Biochemist: The target is a DUF1311 domain-containing protein from Pinibacter.

Target sequence: MASKRIIVLSAIFYLSFVTLGQTRKVVDSFDIKYQECLDNGRHTFGCAKRYYSQMDSLVNFFYHTIYNSLDTTKQLDFKKDEVEWLNKRDKYFKKTYLSFKKDNPYQEPFTKPKGAEYDAMLMFDKNAKYVRDRVVALAKMLDKINRGTKS

Starting binder sequence: PSLKEQIKAMIEELKALMDEIDDEIDELDENYDDDDEEAKAEKEQLQAMIAAIAMAIQQLKGMLENPNIPPEQVQAFLKQVEAMVKAFKEFLQ

In silico complex, binder last:
Amino acid sequence: MASKRIIVLSAIFYLSFVTLGQTRKVVDSFDIKYQECLDNGRHTFGCAKRYYSQMDSLVNFFYHTIYNSLDTTKQLDFKKDEVEWLNKRDKYFKKTYLSFKKDNPYQEPFTKPKGAEYDAMLMFDKNAKYVRDRVVALAKMLDKINRGTKS
Amino acid sequence: PSLKEQIKAMIEELKALMDEIDDEIDELDENYDDDDEEAKAEKEQLQAMIAAIAMAIQQLKGMLENPNIPPEQVQAFLKQVEAMVKAFKEFLQ
């Protein structure tokens, strides 16, 4: 399991990136899939939870891709920026969680909440969009780095 | 087949693989509780694979749109994507 996990990450990580300005289109493609899922109307909680997981995966990938492209001094600064963002993210997630709990004090939003699925969907939607904002910022940074590297 | 035909064929293979992975995630969601740590770890891996596939698709589409990319760079990237696809299919069994 661990060795397969390392191989998958390594394969992702060593994909050759030609500077094509296409990283934002990856986010757009998941936005489209999310909207199509919501438009179906049957599993909106599942739609939002899946979309959150996708944004969380992208933000981690873009962070690590950028981190490994930087020299040691810039790596330290970038890591400090990421820690600061994670702290802000955690405060935001606490806010949306408490908003859920205010209306649903005996439910948990992470596992199919009986009678509270809509409110849990809204929490995941908000959390995913918060993470998405960081994904877009990192995608822009990565595109800029790739243009500067391929002069 | 031409290089453009190879790119288009790889995009379609990647879309099909992404659909297979989406189906696997749906199956895990239906058969295991959200607090099952083994299923959760598997889904995290599958989501990482989807992200990599989505990135590969967009880069291949960019190559179709830019005729100035040297053919040897396109061929090298296609080989890397093929290796990734093979690794992902082996993971899925």
């Amino acid at each position: 399991m661990a060795s397969k996990r390392i191989i998958v990450l390594s394969a992702i990580f060593y994909l050759s990136f030609v500077t094509l300005g296409q990283t934002r289109k990856v986010v757009d493609s998941f936005d489209i899939k999310y909207q199509e899922c919501l438009d179906n109307g049957r599993h909106t909680f599942g739609c939002a939870k899946r979309y959150y997981s996708q944004m969380d995966s992208l933000v981690n990938f873009f962070y690590h891709t950028i981190y490994n492209s930087l020299d040691t001094t810039k790596q330290l600064d970038f890591k400090k920026d990421e820690v600061e963002w994670l702290n802000k993210r955690d405060k935001y997630f606490k806010k949306t969680y408490l908003s859920f709990k205010k209306d649903n004090p005996y439910q948990e939003p992470f596992t199919k909440p009986k009678g509270a699925e809509y409110d849990a969907m809204l929490m995941f939607d908000k959390n995913a969009k918060y993470v998405r904002d960081r994904v877009v910022a990192l995608a822009k940074m990565l595109d800029k780095i790739n243009r500067g590297t391929k002069s | 087949p031409s290089l453009k035909e190879q790119i288009k064929a790889m995009i379609e293979e990647l879309k099909a693989l992404m659909d297979e992975i989406d189906d696997e995630i749906d199956e895990l969601d239906e058969n295991y509780d959200d607090d099952d740590e083994e299923a959760k770890a598997e889904k995290e891996q599958l989501q990482a694979m989807i992200a990599a596939i989505a990135m590969a698709i967009q880069q291949l589409k960019g190559m179709l749109e830019n005729p100035n990319i040297p053919p040897e760079q396109v061929q090298a990237f296609l080989k890397q994507v093929e290796a990734m696809v093979k690794a992902f299919k082996e993971f899925l069994q």

Structural biologist: Nothing here rests on measurement; every structure and outcome is a computed prediction.

Biochemist: With I69->V, does the binder become less sticky toward the target?

Structural biologist: No, it is predicted to be about equally sticky. Neither isoleucine nor the smaller valine makes steady target contact from this loop position. The pose shifts, bringing binder Q59 against target V18 and binder F88 against target A11, without evident benefit. The starting sequence remains the working design.

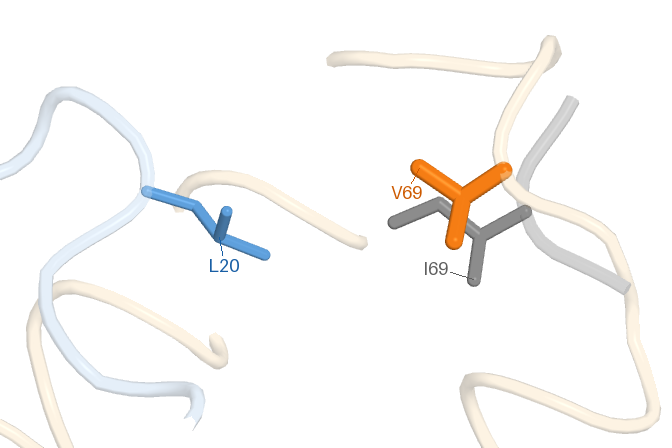
I69->V near target L20, with the old side chain gray, the new one orange and target residues blue. The close-ups each come from a single predicted structure, whose polar contacts are dashed; the text goes by what most predictions agree on, which may be fewer bonds.

Biochemist: Does the variant with A48->L and M55->F lose or gain affinity?

Structural biologist: It gains predicted affinity. Both positions lie in binder helix 2. A48 only grazes target I12 and S57, whereas leucine rests against I12 and F61. M55 contacts target V26 and F62; phenylalanine keeps both and adds L15, T23 and F61. Fuller coverage of this hydrophobic surface probably outweighs a lost salt bridge between binder E65 and target K25, though neither substitution can be credited alone. Both enter the working design.

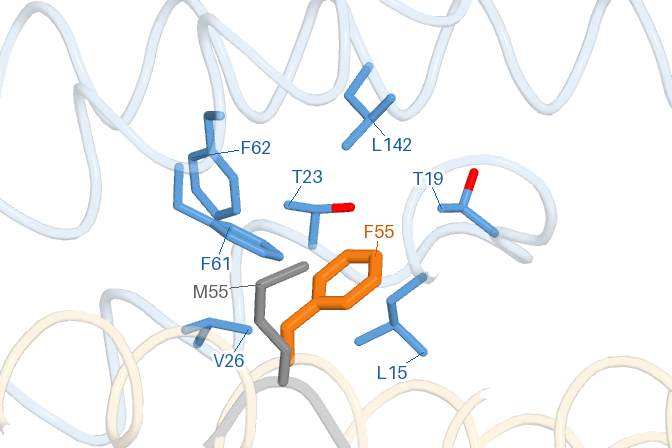
M55->F among target L15, T23, V26, F61 and F62.

Biochemist: Do M18->K and F88->K together impair binding?

Structural biologist: Yes, predicted binding is severely impaired. Binder M18, in helix 1, only brushes target K33, while F88, in helix 3, covers target V8 and I12. With both lysines, the binder cannot be placed reliably. A charge on that greasy patch may be costly, as may repulsion from target K33. Neither substitution is kept.

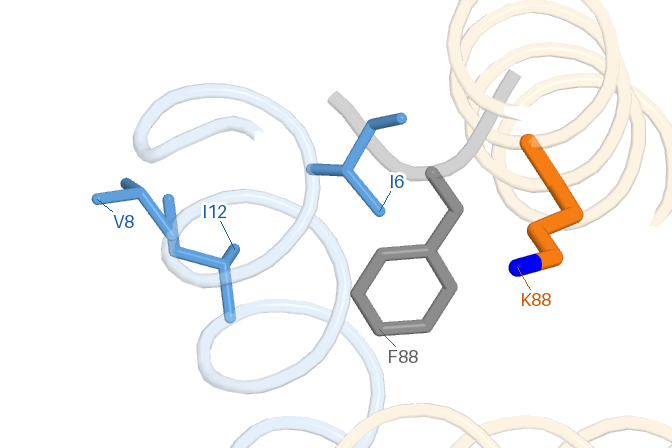
F88->K beside target I6, V8 and I12.

Biochemist: Would F55->E with Q80->V make a stronger or weaker candidate?

Structural biologist: Far weaker, the prediction suggests. Binder F55 sits among largely hydrophobic target residues, and Q80, in helix 3, lies against target Y14 and L15. The variant has no trustworthy bound arrangement. Burying glutamate in place of an aromatic ring is a likely penalty, although valine may contribute. The working design stands.

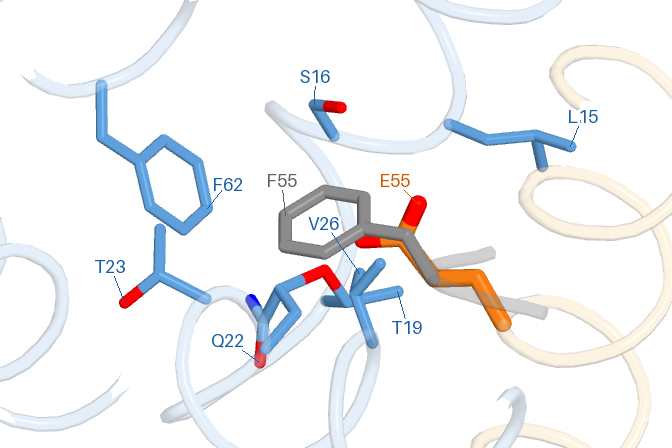
F55->E with target L15, T23, V26 and F62.

Biochemist: Is binding preserved, improved or reduced after A52->L and E65->L?

Structural biologist: Modelled binding is reduced. In helix 2, binder A52 fits against target I12 and F61, but leucine retains only F61. Position 65 gives up a marginal contact with target K25. Binder M84 and F88 also lose target A11 and I12, respectively, so extra bulk at 52 may wedge the surfaces apart. The pair is dropped.

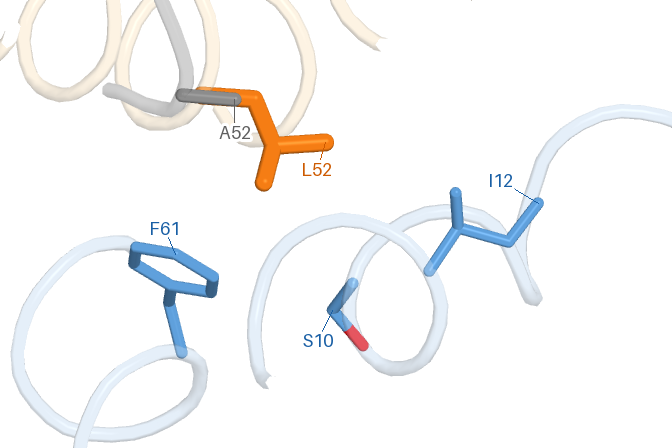
A52->L near target S10, I12 and F61.

Biochemist: Does E65->Q make the binder less sticky?

Structural biologist: No, its expected stickiness is about the same. Glutamate skims target K25, while its neutral counterpart skims target Q22, and binder Q59 picks up target T19. The charge at 65 seems dispensable, which hints that position 52 is the trouble in the previous pair. The working design keeps E65.

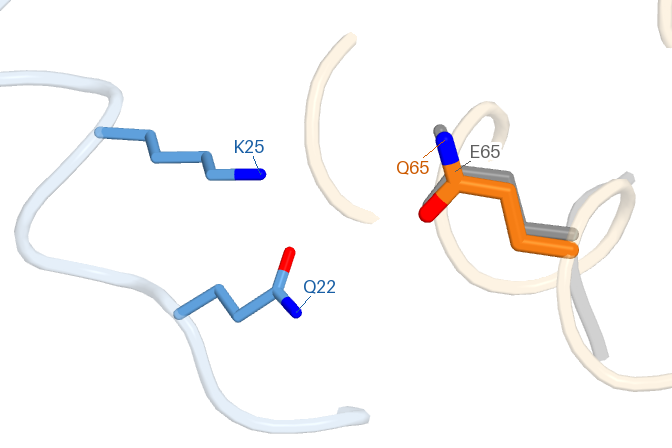
E65->Q beside target Q22 and K25.

Biochemist: With F55->W and F77->L, is affinity lost or gained?

Structural biologist: Computed affinity falls. Tryptophan at 55 keeps most of phenylalanine's partners but trades target L15 for L142. In helix 3, binder F77 contacts target L15 and V18, whereas leucine meets F17 instead. Binder M84 also loses target A11. Loosening the hold on this hydrophobic stretch may explain the decline, but the two effects cannot be separated. Both phenylalanines stay.

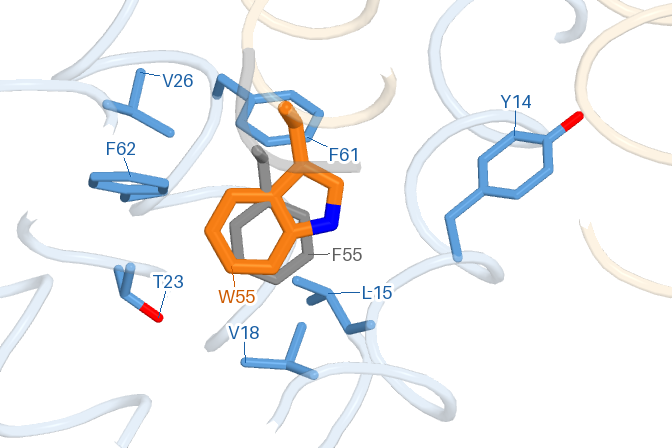
F55->W among target L15, T23, V26, F61 and F62.

Biochemist: Does Q47->F impair binding?

Structural biologist: No, it greatly improves predicted binding. Glutamine at this helix 2 position rests on target S53 alone. Phenylalanine spreads across target R50, S53 and Q54, and its backbone hydrogen-bonds to S57. Meanwhile, binder Q80 exchanges packing against target Y14 for a hydrogen bond to target S16. Even polar side chains offer carbon surfaces, and a broad ring plausibly covers them better. F47 joins the working design.

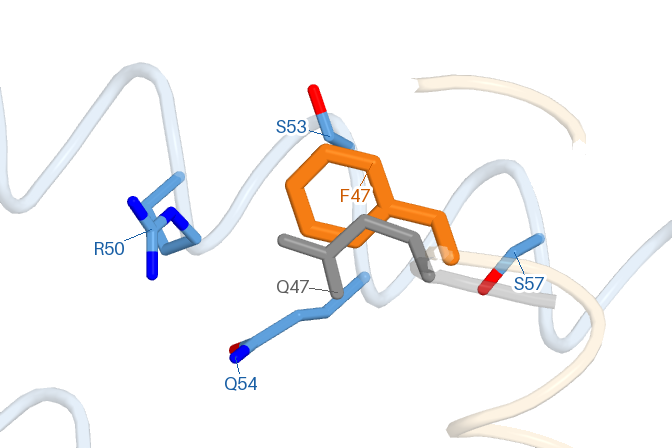
Q47->F against target R50, S53, Q54 and S57.

Biochemist: Is the variant with I25->L and Q59->E a stronger or weaker candidate?

Structural biologist: Much weaker, by prediction. In helix 1, either residue at 25 contacts target R50. In helix 2, binder Q59 hydrogen-bonds to the backbone of target T19, while glutamate pairs with target K25 instead. Binder L48, F55 and M84 lose target I12, F62 and A11, respectively. The new salt bridge may come at the expense of hydrophobic packing, though either substitution could be responsible. Neither is carried forward.

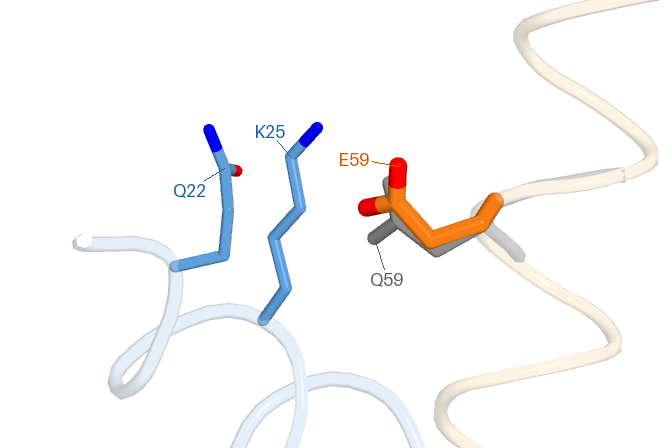
Q59->E near target Q22 and K25, with the old binder laid onto the new pose.

Biochemist: Do M49->S and A51->E preserve, improve or reduce binding?

Structural biologist: They sharply reduce modelled binding. Within helix 2, M49 contacts target V8, and A51 nestles against target S57, L58 and F61. No dependable pose emerges for the variant. Serine offers less hydrophobic surface, and glutamate probably crowds a snug site with charge; either could do harm. The working design is unchanged.

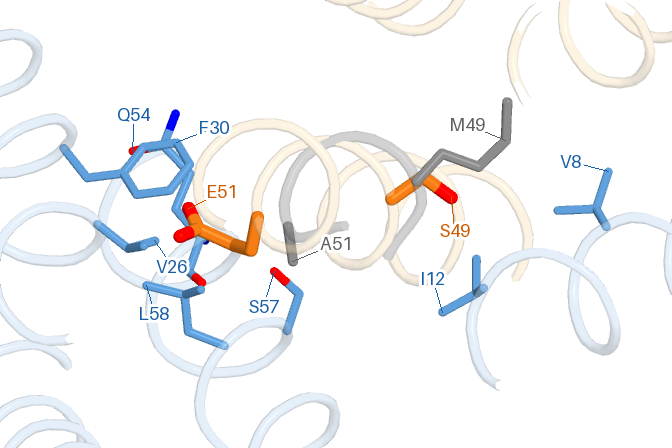
A51->E and M49->S laid onto the earlier design's pose, near target V8, I12, S57 and L58.

Biochemist: With D22->E and I69->V, does the binder become less sticky?

Structural biologist: No, it is predicted to become stickier. In helix 1, the longer acid at 22 switches its salt bridge from target R50 to K33. In the loop, I69 only grazes target V18, whereas valine settles against L20. Losses include binder I25's contact with target R50 and binder Q59's hydrogen bond to target T19. Valine alone makes little difference in the starting design, but its surroundings now differ, so the credit remains unresolved. Both substitutions are kept.

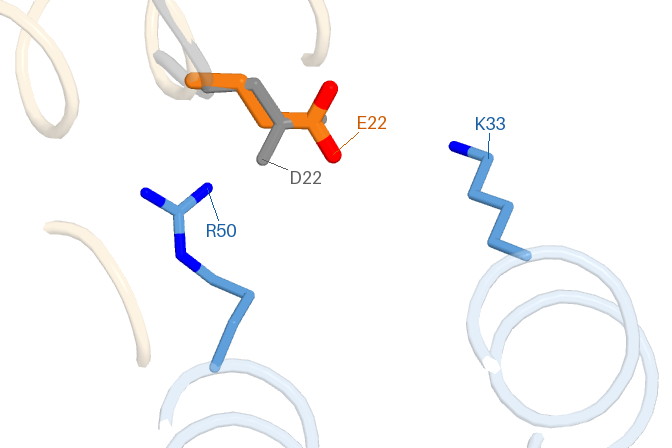
D22->E with target K33 and R50.

Biochemist: Does A52->D lose or gain affinity relative to the working design?

Structural biologist: It loses a great deal of predicted affinity. Alanine contacts target I12 and F61; aspartate holds only F61. Binder L48 loses target F61, V69 loses target L20, and F47 loses its hydrogen bond to target S57. Since leucine at 52 also gives up target I12, this site seems to need something small as well as nonpolar. Alanine stays.

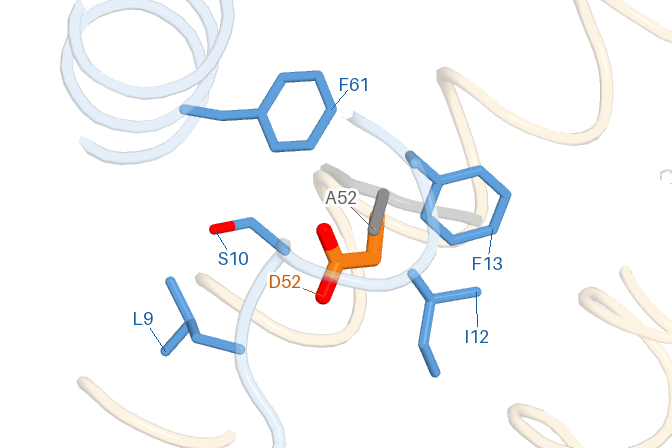
A52->D among target L9, I12, F13 and F61.

Biochemist: Is binding impaired by Q59->K?

Structural biologist: Yes, in the prediction it is. Glutamine lightly touches target V18, T19, L20 and T23, and lysine only the first two. The pose shifts, and although some new contacts form, binder D29 loses its salt bridge to target R50, and binder F47 and A51 lose contacts with target S57. The cost may therefore be indirect, as the local contacts explain little. Q59 is retained.

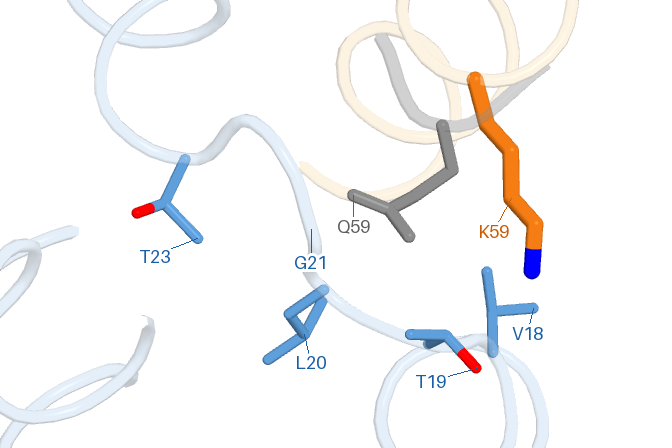
Q59->K beside target V18, T19, L20 and T23.

Biochemist: Would E22->W give a stronger or weaker candidate?

Structural biologist: A far weaker one is expected. Binder E22 pairs with target K33, and with tryptophan no convincing complex is found. Losing the charge, adding bulk near target K33 and R50, or both could account for that. The working design keeps glutamate.

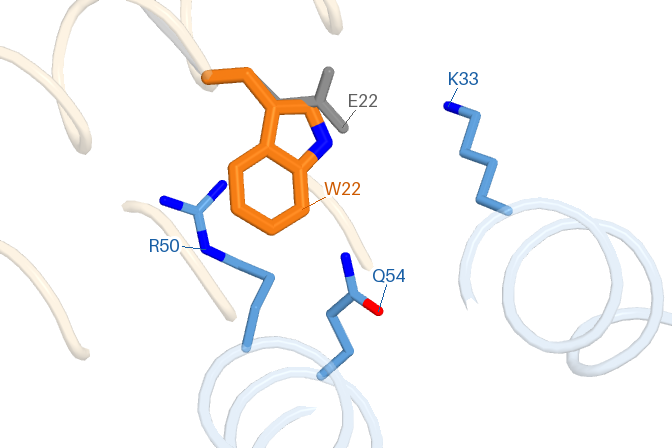
E22->W laid onto the earlier design's pose, near target K33, R50 and Q54.

Biochemist: Following Q45->M, is binding preserved, improved or reduced?

Structural biologist: Predicted binding is roughly preserved. In helix 2, glutamine brushes target R5, V8, L9 and I12. Methionine sits more firmly against the first three, but binder F47 loses its backbone hydrogen bond to target S57. These changes may offset each other, and Q45 stays.

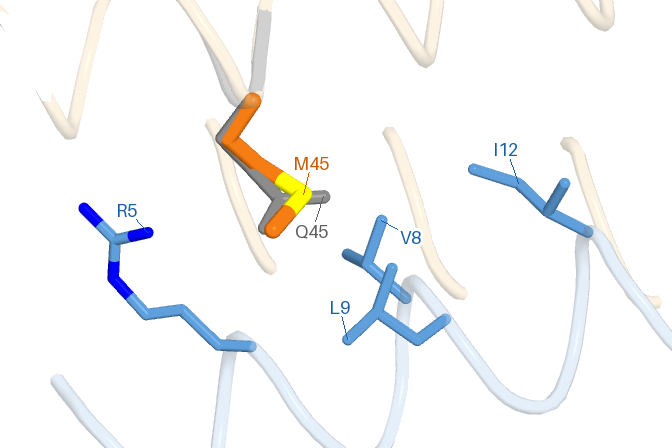
Q45->M alongside target R5, V8, L9 and I12.

Biochemist: Which design is best overall?

Structural biologist: The one carrying D22->E, Q47->F, A48->L, M55->F and I69->V. It is predicted to bind far better than the start, with a confidently modelled interface.

Final sequence: PSLKEQIKAMIEELKALMDEIEDEIDELDENYDDDDEEAKAEKEQLFLMIAAIAFAIQQLKGMLENPNVPPEQVQAFLKQVEAMVKAFKEFLQ

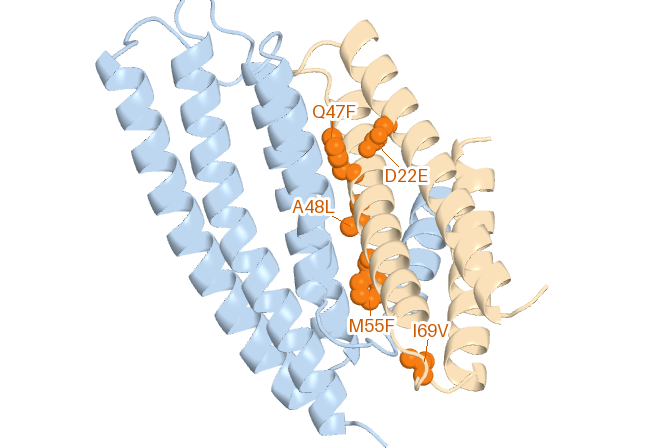
The final complex, with the target pale blue, the binder pale orange and side chains that differ from the start as orange spheres.

Biochemist: What does this target want from a binder?

Structural biologist: The predictions favor a hydrophobic face on helix 2 that mixes large and small side chains. Binder F47, the clearest single gain, covers target R50, S53 and Q54. Binder L48 and F55, favored as a pair, both meet target F61, as do the closely fitting alanines at 51 and 52. Alongside, binder F77, M84 and F88 cover the target's hydrophobic stretch from V8 to L15, and binder V69 meets target L20.

They also favor acids facing the target's basic residues: binder E22 with target K33, D26 and D29 with target R50, and D34 with target K49. Neutral glutamine is preferred at 59.

The predictions argue against aspartate at binder position 52, tryptophan at 22 and lysine at 59. Less certainly, because the evidence comes from paired substitutions, they disfavor charges at 51, 55 and 88, glutamate at 59, leucine at 52, and tryptophan at 55 combined with leucine at 77.